# Shaping a nanobody against a bacterial thioredoxin

A phenylalanine projects from a helix of our target, a thioredoxin from a Gammaproteobacteria bacterium, with strands and polar loops completing the site around it. The binder is a nanobody, numbered sequentially along its chain. All structures and outcomes here are model predictions, not experimental results.

Target: MPKISRFYSYAYKRLLFASIFFFAGYIATTNQENIGKKSIEEGDITIQHLLNNYSAFNLNYQAYEVKNKLGLSDIVGLKVSILFGTWCHDSLREVPRMLRILEAEGILPNQISLILLSLKKTEPNNRDKFFNIYKTPTFIFLMHDKEVGRIVERPLVSLEADLNNIFKRLKTYE

Starting nanobody: QVQLQESGGGLVQPGGSLRLSCAASGTDFRIPAMGWYRQAPGKERELVASILNPENIYYAESVEGRFTISRDNVKNTLYLQMNSLKPEDTAMYYCRDLLGPSWGQGTQVTVSS

This is the structural model for those sequences.
């Protein structure tokens, strides 16, 4: 699923700077490519880097109160991949909450993969294509070589309830 | 720390075949998602193929139908069968744990007459 991106925002911005003046056009093109100077980070990021460098994420992380244990620590080989954007309000809300829940469940940092996406919802290592990502955040739950569930954009009920539903079905599957 | 070791690269003529291998070691649990990337001189590294399991495989459009990715979970080994090779397939090929920081050292594939 290589791409079907309609990137009107970027095209429009380049057209706005298309008051191309022979000399200024060259400078404008260069400056337009540098417009993202406080640029959106993409690719792998550590939990520590996120919390230390994105204060709104850290604020929401500190504020969230985890209510119930789910028993995720009993799941052998659990990995959680989180694909999100620092620009995304749903990510700002849900990602810190998920991190607090996973921490409370004893899920270690090396079991959690944080992957930042561009405004186009892409990243340099194309894991957006591999996991078929169209919305942010997307939480993917993996056991060994199997995706056992995902939460896309926002939970249906709550993160805890959605997680419980995913993993209750696994525990009853024989 | 996950360790990844590629092998199987080499020089081959157009239309030829190669099979790449990547042995993974140094982990307490199975690596869930693995992939092959390649980087030609002067170009950015690109995803060639990736696999979670036989029902969840991705191929770049440029290699679909010619390349086949597979894995052996018992040996913790990733494979890439490359058929009908073209000069534009010339690149350093890298194995990767898609959900971790680990990359292999790379194995060179050169397709020339």
């Amino acid at each position: 699923m290589p791409k079907i991106s309609r990137f009107y925002s970027y095209a429009y911005k380049r057209l706005l700077f298309a008051s191309i003046f022979f000399f200024a056009g060259y400078i404008a093109t260069t400056n337009q490519e540098n417009i993202g100077k406080k640029s959106i980070e993409e690719g792998d990021i550590t939990i520590q880097h996120l919390l230390n460098n994105y204060s709104a994420f850290n604020l929401n992380y500190q504020a969230y109160e985890v209510k119930n244990k789910l028993g995720l620590s009993d799941i052998v080989g659990l990995k959680v991949s989180i694909l999100f954007g620092t620009w995304c309000h749903d990510s700002l809300r849900e990602v810190p909450r998920m991190l607090r829940i996973l921490e409370a469940e004893g899920i270690l940092p090396n079991q959690i993969s944080l992957i930042l996406l561009s405004l186009k919802k892409t990243e340099p290592n194309n894991r957006d294509k591999f996991f078929n990502i169209y919305k942010t955040p997307t939480f993917i739950f993996l056991m060994h070589d199997k995706e056992v569930g995902r939460i896309v954009e926002r939970p249906l009920v709550s993160l805890e309830a959605d997680l419980n539903n995913i993993f209750k079905r696994l525990k009853t599957y024989e | 720390q996950v360790q990844l070791q590629e092998s199987g690269g080499g020089l081959v003529q157009p239309g030829g075949s190669l099979r790449l291998s990547c042995a993974a070691s140094g982990t307490d649990f199975r690596i869930p998602a693995m992939g092959w990337y390649r980087q030609a001189p002067g170009k950015e590294r690109e995803l060639v193929a990736s696999i979670l399991n036989p029902e969840n495989i991705y191929y770049a459009e440029s290699v679909e139908g010619r390349f086949t990715i597979s894995r052996d979970n018992v040996k913790n080994t990733l494979y890439l069968q490359m058929n009908s090779l073209k000069p534009e397939d010339t690149a350093m090929y890298y194995c990767r744990d898609l959900l971790g920081p680990s990359w292999g050292q790379g194995t060179q594939v050169t397709v020339s007459s």

## 1. p.Arg30Trp/p.Leu52Met/p.Leu98Phe

Together, these mutations in the binder's CDR1, CDR2 and CDR3 are predicted to favor binding. Trp30 rests on target His144, as arginine did. Met52 gives up target Glu147 but reaches Phe130 and Phe131, while Phe98 keeps leucine's contacts and adds packing on target Arg127. Elsewhere, binder Arg96 loses its hydrogen bond to target Asn125.

Fuller nonpolar packing may explain the gain, though this design cannot apportion credit. All three mutations are carried forward.

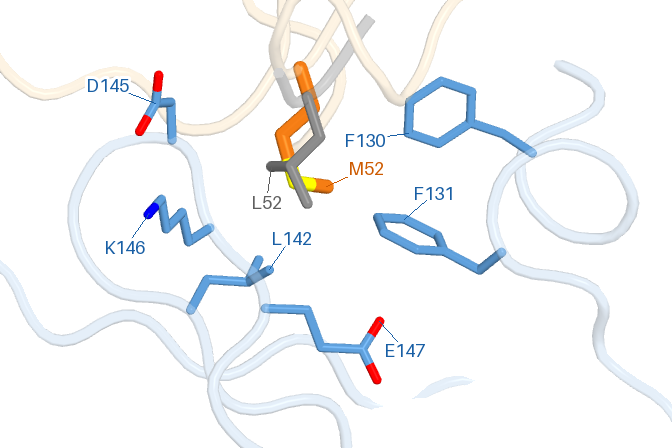
Close-up of p.Leu52Met, with the old side chain gray, the new one orange, and target residues including Phe130, Phe131 and Leu142 blue. Here and below, any dashes link polar atoms that lie close in one sampled model; the description keeps to bonds found in a majority of the models.

## 2. p.Pro32Lys

Introduced into CDR1, p.Pro32Lys is a large setback for predicted binding. Proline lies against target Lys79 and Leu142, whereas the variant cannot be placed reliably. Lysine may loosen the loop and bring like charges together. Pro32 stays.

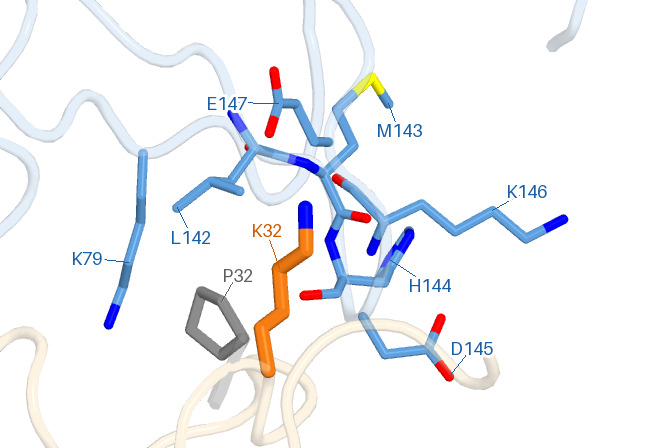
p.Pro32Lys, overlaid on the earlier pose near target Lys79 and Leu142.

## 3. p.Phe98Tyr

Consider p.Phe98Tyr in CDR3. Relative to the running best, predicted affinity is raised. The ring still packs on target Arg127 and Phe130, and the backbone still bonds to Arg127. The added hydroxyl can now hydrogen-bond to the target backbone at Asn125 and Asn126, plausibly anchoring that loop. Binder Tyr37 and Arg96 also gain hydrogen bonds to Asn125. This becomes the running best.

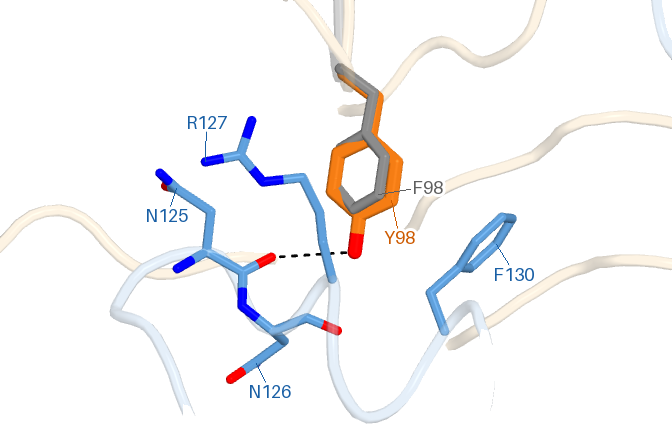
p.Phe98Tyr beside target Asn125, Asn126, Arg127 and Phe130, with the old binder overlaid on the new pose.

## 4. p.Arg96Met

Within CDR3, p.Arg96Met strongly disfavors binding in the model. Arginine forms a salt bridge with target Asp44 and a hydrogen bond with Asn125, despite the like charge of nearby Arg127. Methionine can replace neither interaction, which may be why no dependable pose emerges. Arg96 is retained.

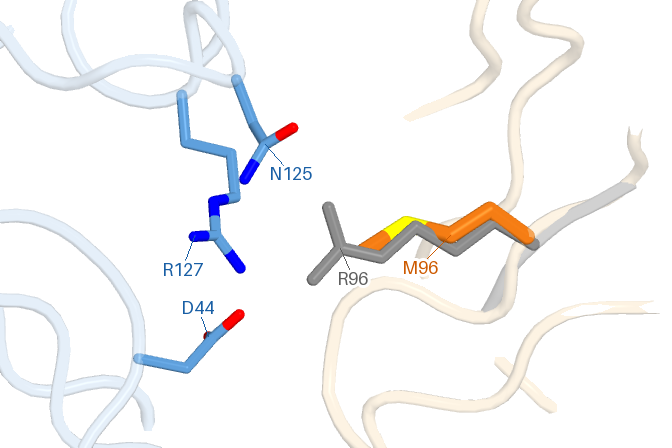
p.Arg96Met, overlaid on the earlier pose near target Asp44, Asn125 and Arg127.

## 5. p.Ser50Asp

Introduced into CDR2, p.Ser50Asp is a major predicted setback. The small, neutral serine sits against target Phe130; with aspartate, the binder's placement becomes uncertain. Burying a carboxylate against an aromatic ring is probably costly. We keep serine.

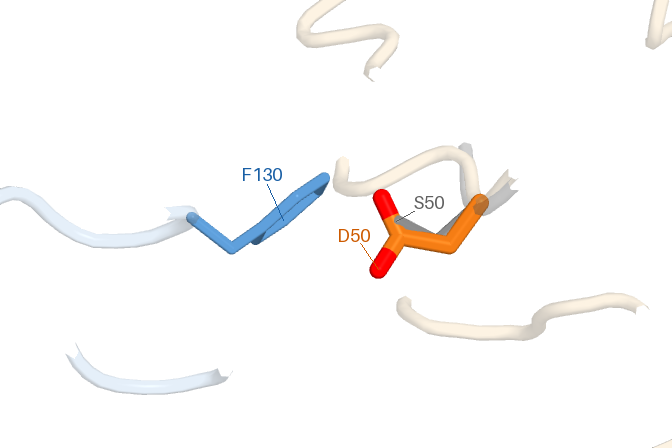
p.Ser50Asp, overlaid on the earlier pose beside target Phe130.

## 6. p.Pro32Asn

Consider p.Pro32Asn in CDR1. Computed affinity falls sharply, and no trustworthy pose replaces proline's fit against target Lys79 and Leu142. Asparagine is neutral, so charge alone cannot explain both results here. Proline's rigidity or compact nonpolar ring is the likelier requirement, and it stays.

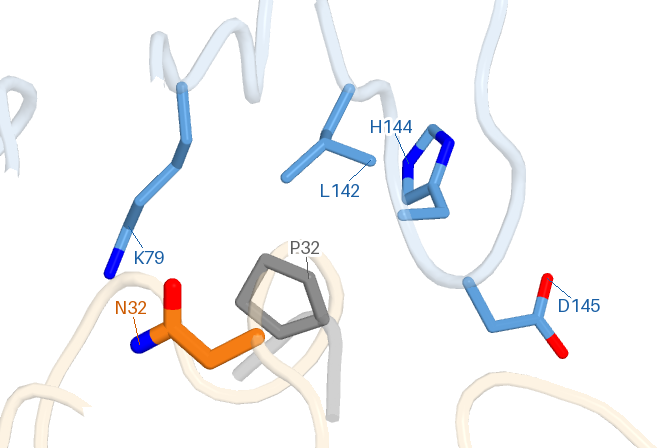
p.Pro32Asn, overlaid on the earlier pose near target Lys79 and Leu142.

## 7. p.Asn53Leu

In CDR2, p.Asn53Leu is predicted to disfavor binding heavily. Asparagine touches target Asp145 and hydrogen-bonds to its backbone. Leucine is similar in size but has no polar group, and the complex is no longer modelled convincingly. This loop edge seems to need a polar partner, so Asn53 remains.

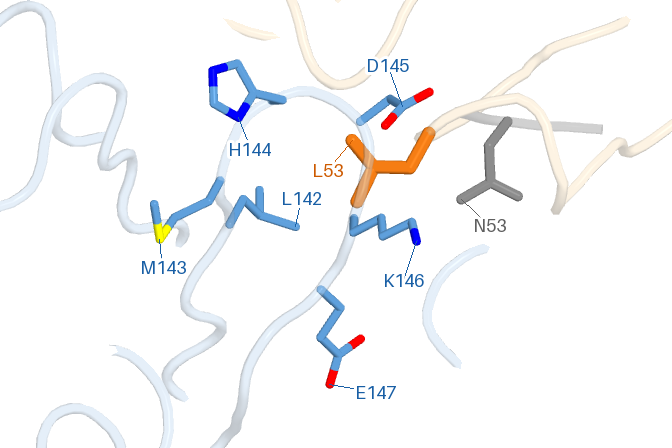
p.Asn53Leu, overlaid on the earlier pose near target His144, Asp145 and Lys146.

## 8. p.Leu99Glu

Introduced into CDR3, p.Leu99Glu sets predicted binding far back. Leucine packs against target Arg127 and Phe131, and its backbone bonds to Ser113. The glutamate variant has no reliable pose. Despite the nearby arginine, a charge probably fits poorly against Phe131. Leucine is kept.

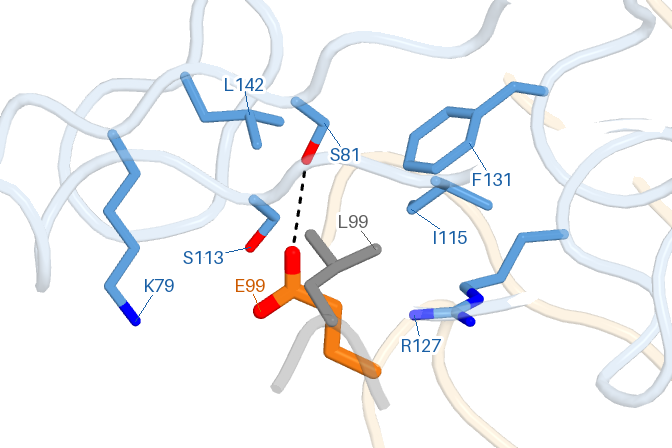
p.Leu99Glu among target residues including Ser113, Arg127 and Phe131.

## 9. p.Tyr58Arg

Consider p.Tyr58Arg in CDR2. Expected affinity drops far below that of the running best. Tyrosine lies against target Phe130, while arginine leaves the pose unresolved. A flexible, charged chain is presumably a poor substitute for a ring here, and the mutation is dropped.

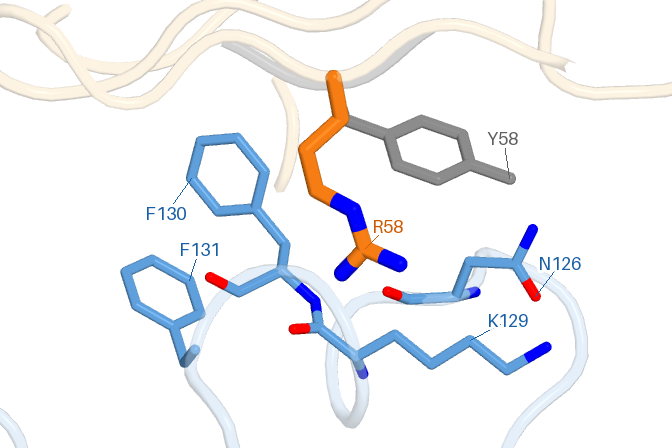
p.Tyr58Arg, overlaid on the earlier pose near target Asn126, Lys129 and Phe130.

## 10. p.Ala33Pro

Within CDR1, p.Ala33Pro strongly disfavors modelled binding. Alanine only grazes target Phe130, so contacts do little to explain why the variant lacks a credible pose. A second proline directly after binder Pro32 may distort the backbone. Ala33 stays.

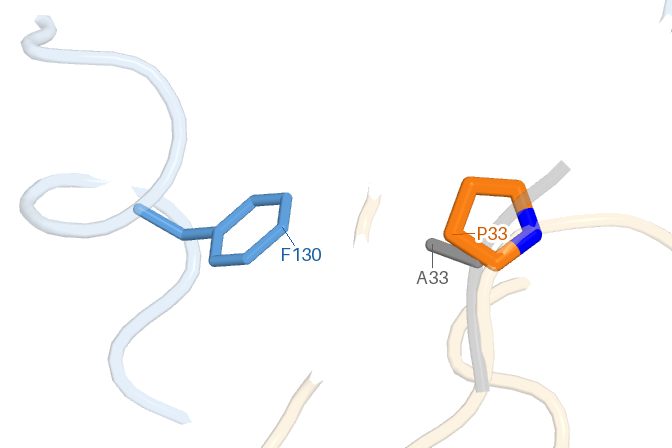
p.Ala33Pro, overlaid on the earlier pose beside target Phe130.

## 11. p.Tyr58Trp

Introduced into CDR2, p.Tyr58Trp is a predicted improvement. Tryptophan keeps the contact with target Phe130 and extends to Asn126, although binder Leu47 and Tyr98 lose their contacts with that asparagine. Taken with the arginine result, this suggests that a broad aromatic surface suits the position. Trp58 joins the running best.

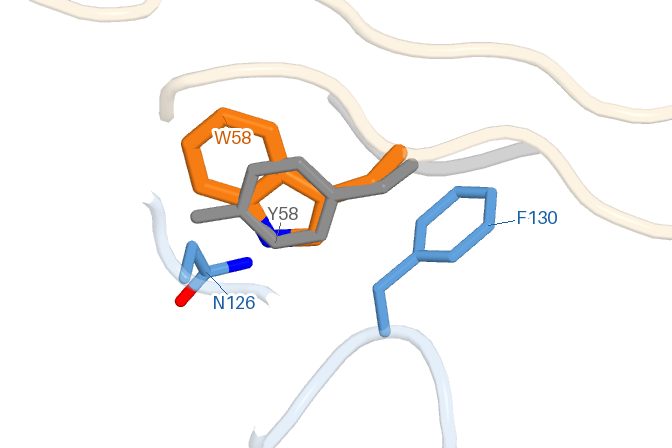
p.Tyr58Trp beside target Asn126 and Phe130.

## 12. p.Arg96Met

Consider p.Arg96Met again, now alongside binder Trp58. Predicted affinity is greatly lowered, and the pose is once more uncertain. The larger ring in CDR2 apparently cannot compensate for losing arginine's bonds to target Asp44 and Asn125. Arginine stays.

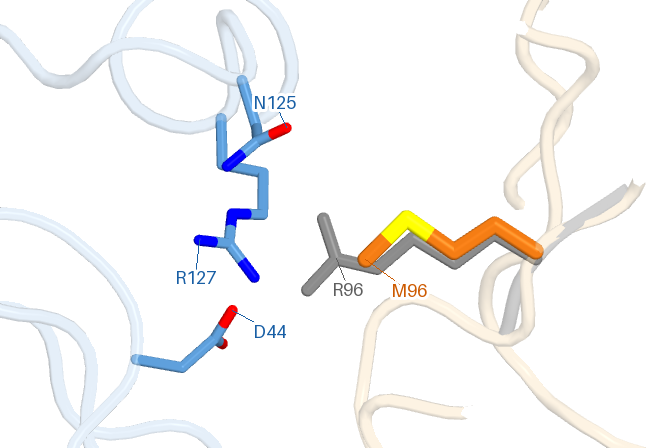
p.Arg96Met, overlaid on the preceding pose near target Asp44, Asn125 and Arg127.

## 13. p.Tyr98Phe

The CDR3 reversion p.Tyr98Phe is predicted to disfavor binding strongly. Phenylalanine preserves the contacts with target Arg127 and Phe130 but neither touches Asn125 nor bonds to its backbone. Binder Trp58 also slips off target Asn126. As in design 3, the hydroxyl appears to secure this loop, and we retain Tyr98.

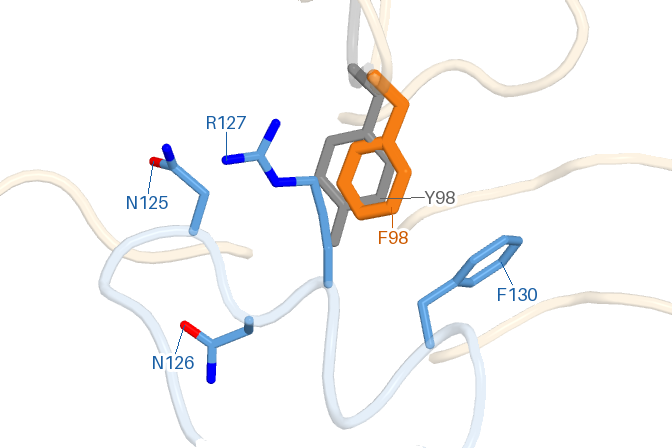
p.Tyr98Phe beside target Asn125, Asn126, Arg127 and Phe130.

## 14. p.Met52Leu

Introduced into CDR2, p.Met52Leu is a large setback for computed binding. Both side chains touch target Phe130 and Asp145, but only methionine reaches Phe131. New CDR1 contacts with target Asn110 and His144 do not make up the difference. This isolates one mutation from design 1 and suggests that a long, unbranched chain fits better. Met52 is kept.

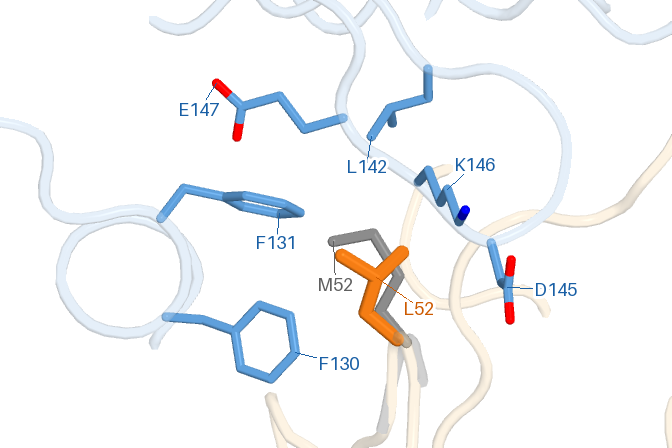
p.Met52Leu among target residues including Phe130, Phe131 and Asp145.

## 15. p.Arg96Lys

Consider p.Arg96Lys in CDR3. Relative to the running best, predicted affinity is much lower. Lysine keeps the salt bridge to target Asp44 and remains near Arg127, but loses the hydrogen bond to Asn125. Binder Trp58 also leaves target Asn126. Charge alone thus seems insufficient: arginine's broad guanidinium group can engage Asp44 and Asn125 together. Arg96 remains.

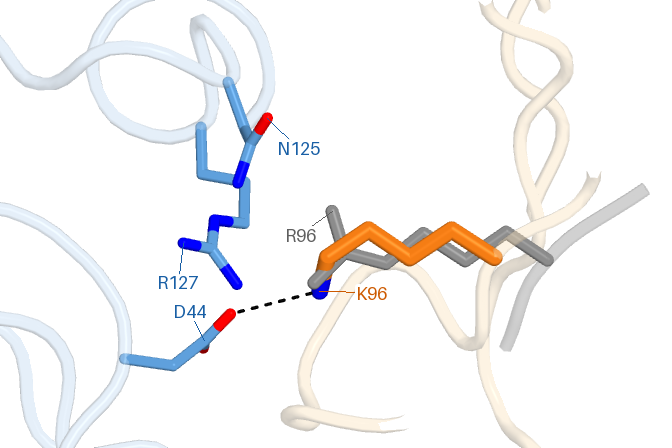
p.Arg96Lys beside target Asp44, Asn125 and Arg127.

## 16. p.Asn56Tyr

In CDR2, p.Asn56Tyr greatly disfavors predicted binding. Asparagine rests on target Phe130, while tyrosine yields no well-defined complex. The ring may crowd the space or alter the loop, though the contacts cannot tell us which. Asparagine stays.

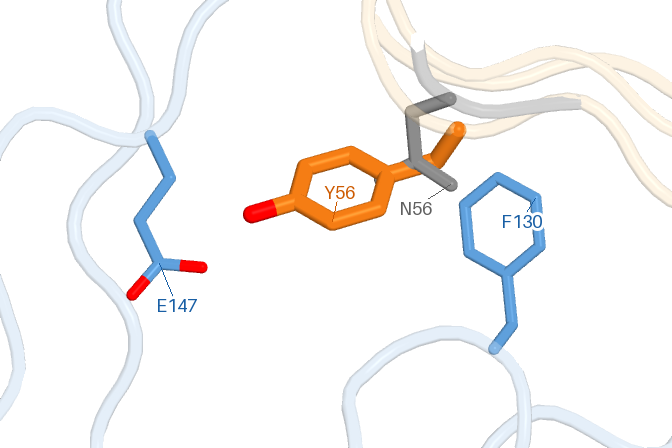
p.Asn56Tyr, overlaid on the earlier pose near target Phe130 and Glu147.

## What this target wants from a binder

Design 11 is the overall best, carrying p.Arg30Trp/p.Leu52Met/p.Tyr58Trp/p.Leu98Tyr. Its interface is modelled with confidence, and its predicted binding is far better than that of the starting nanobody.

Final nanobody: QVQLQESGGGLVQPGGSLRLSCAASGTDFWIPAMGWYRQAPGKERELVASIMNPENIWYAESVEGRFTISRDNVKNTLYLQMNSLKPEDTAMYYCRDYLGPSWGQGTQVTVSS

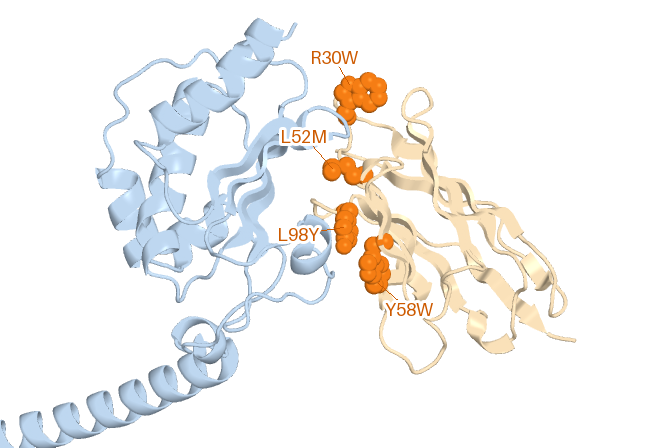
The final complex, with the target pale blue, the binder pale orange, and side chains that differ from the start as orange spheres.

Around target Phe130 and Phe131, the predictions favor close, uncharged packing: aromatic rings at binder positions 58 and 98, methionine at 52, leucine at 99, and smaller residues at 50 and 56.

At the polar edges, they favor specific bonding partners. Binder Arg96 links target Asp44 and Asn125, the Tyr98 hydroxyl holds the Asn125 backbone, and Asn53 holds the backbone of target Asp145. Binder Tyr37 and Asn73 support these edges and Trp30 meets target His144, but none of these is tested alone. In CDR1, the predictions favor proline at 32, against target Lys79 and Leu142, followed by alanine.

They argue against charges at binder positions 50, 58 and 99, tyrosine at 56, proline at 33, and removing the polar groups at 53, 96 or 98. Even conservative swaps, such as lysine for Arg96 or leucine for Met52, are predicted to be costly.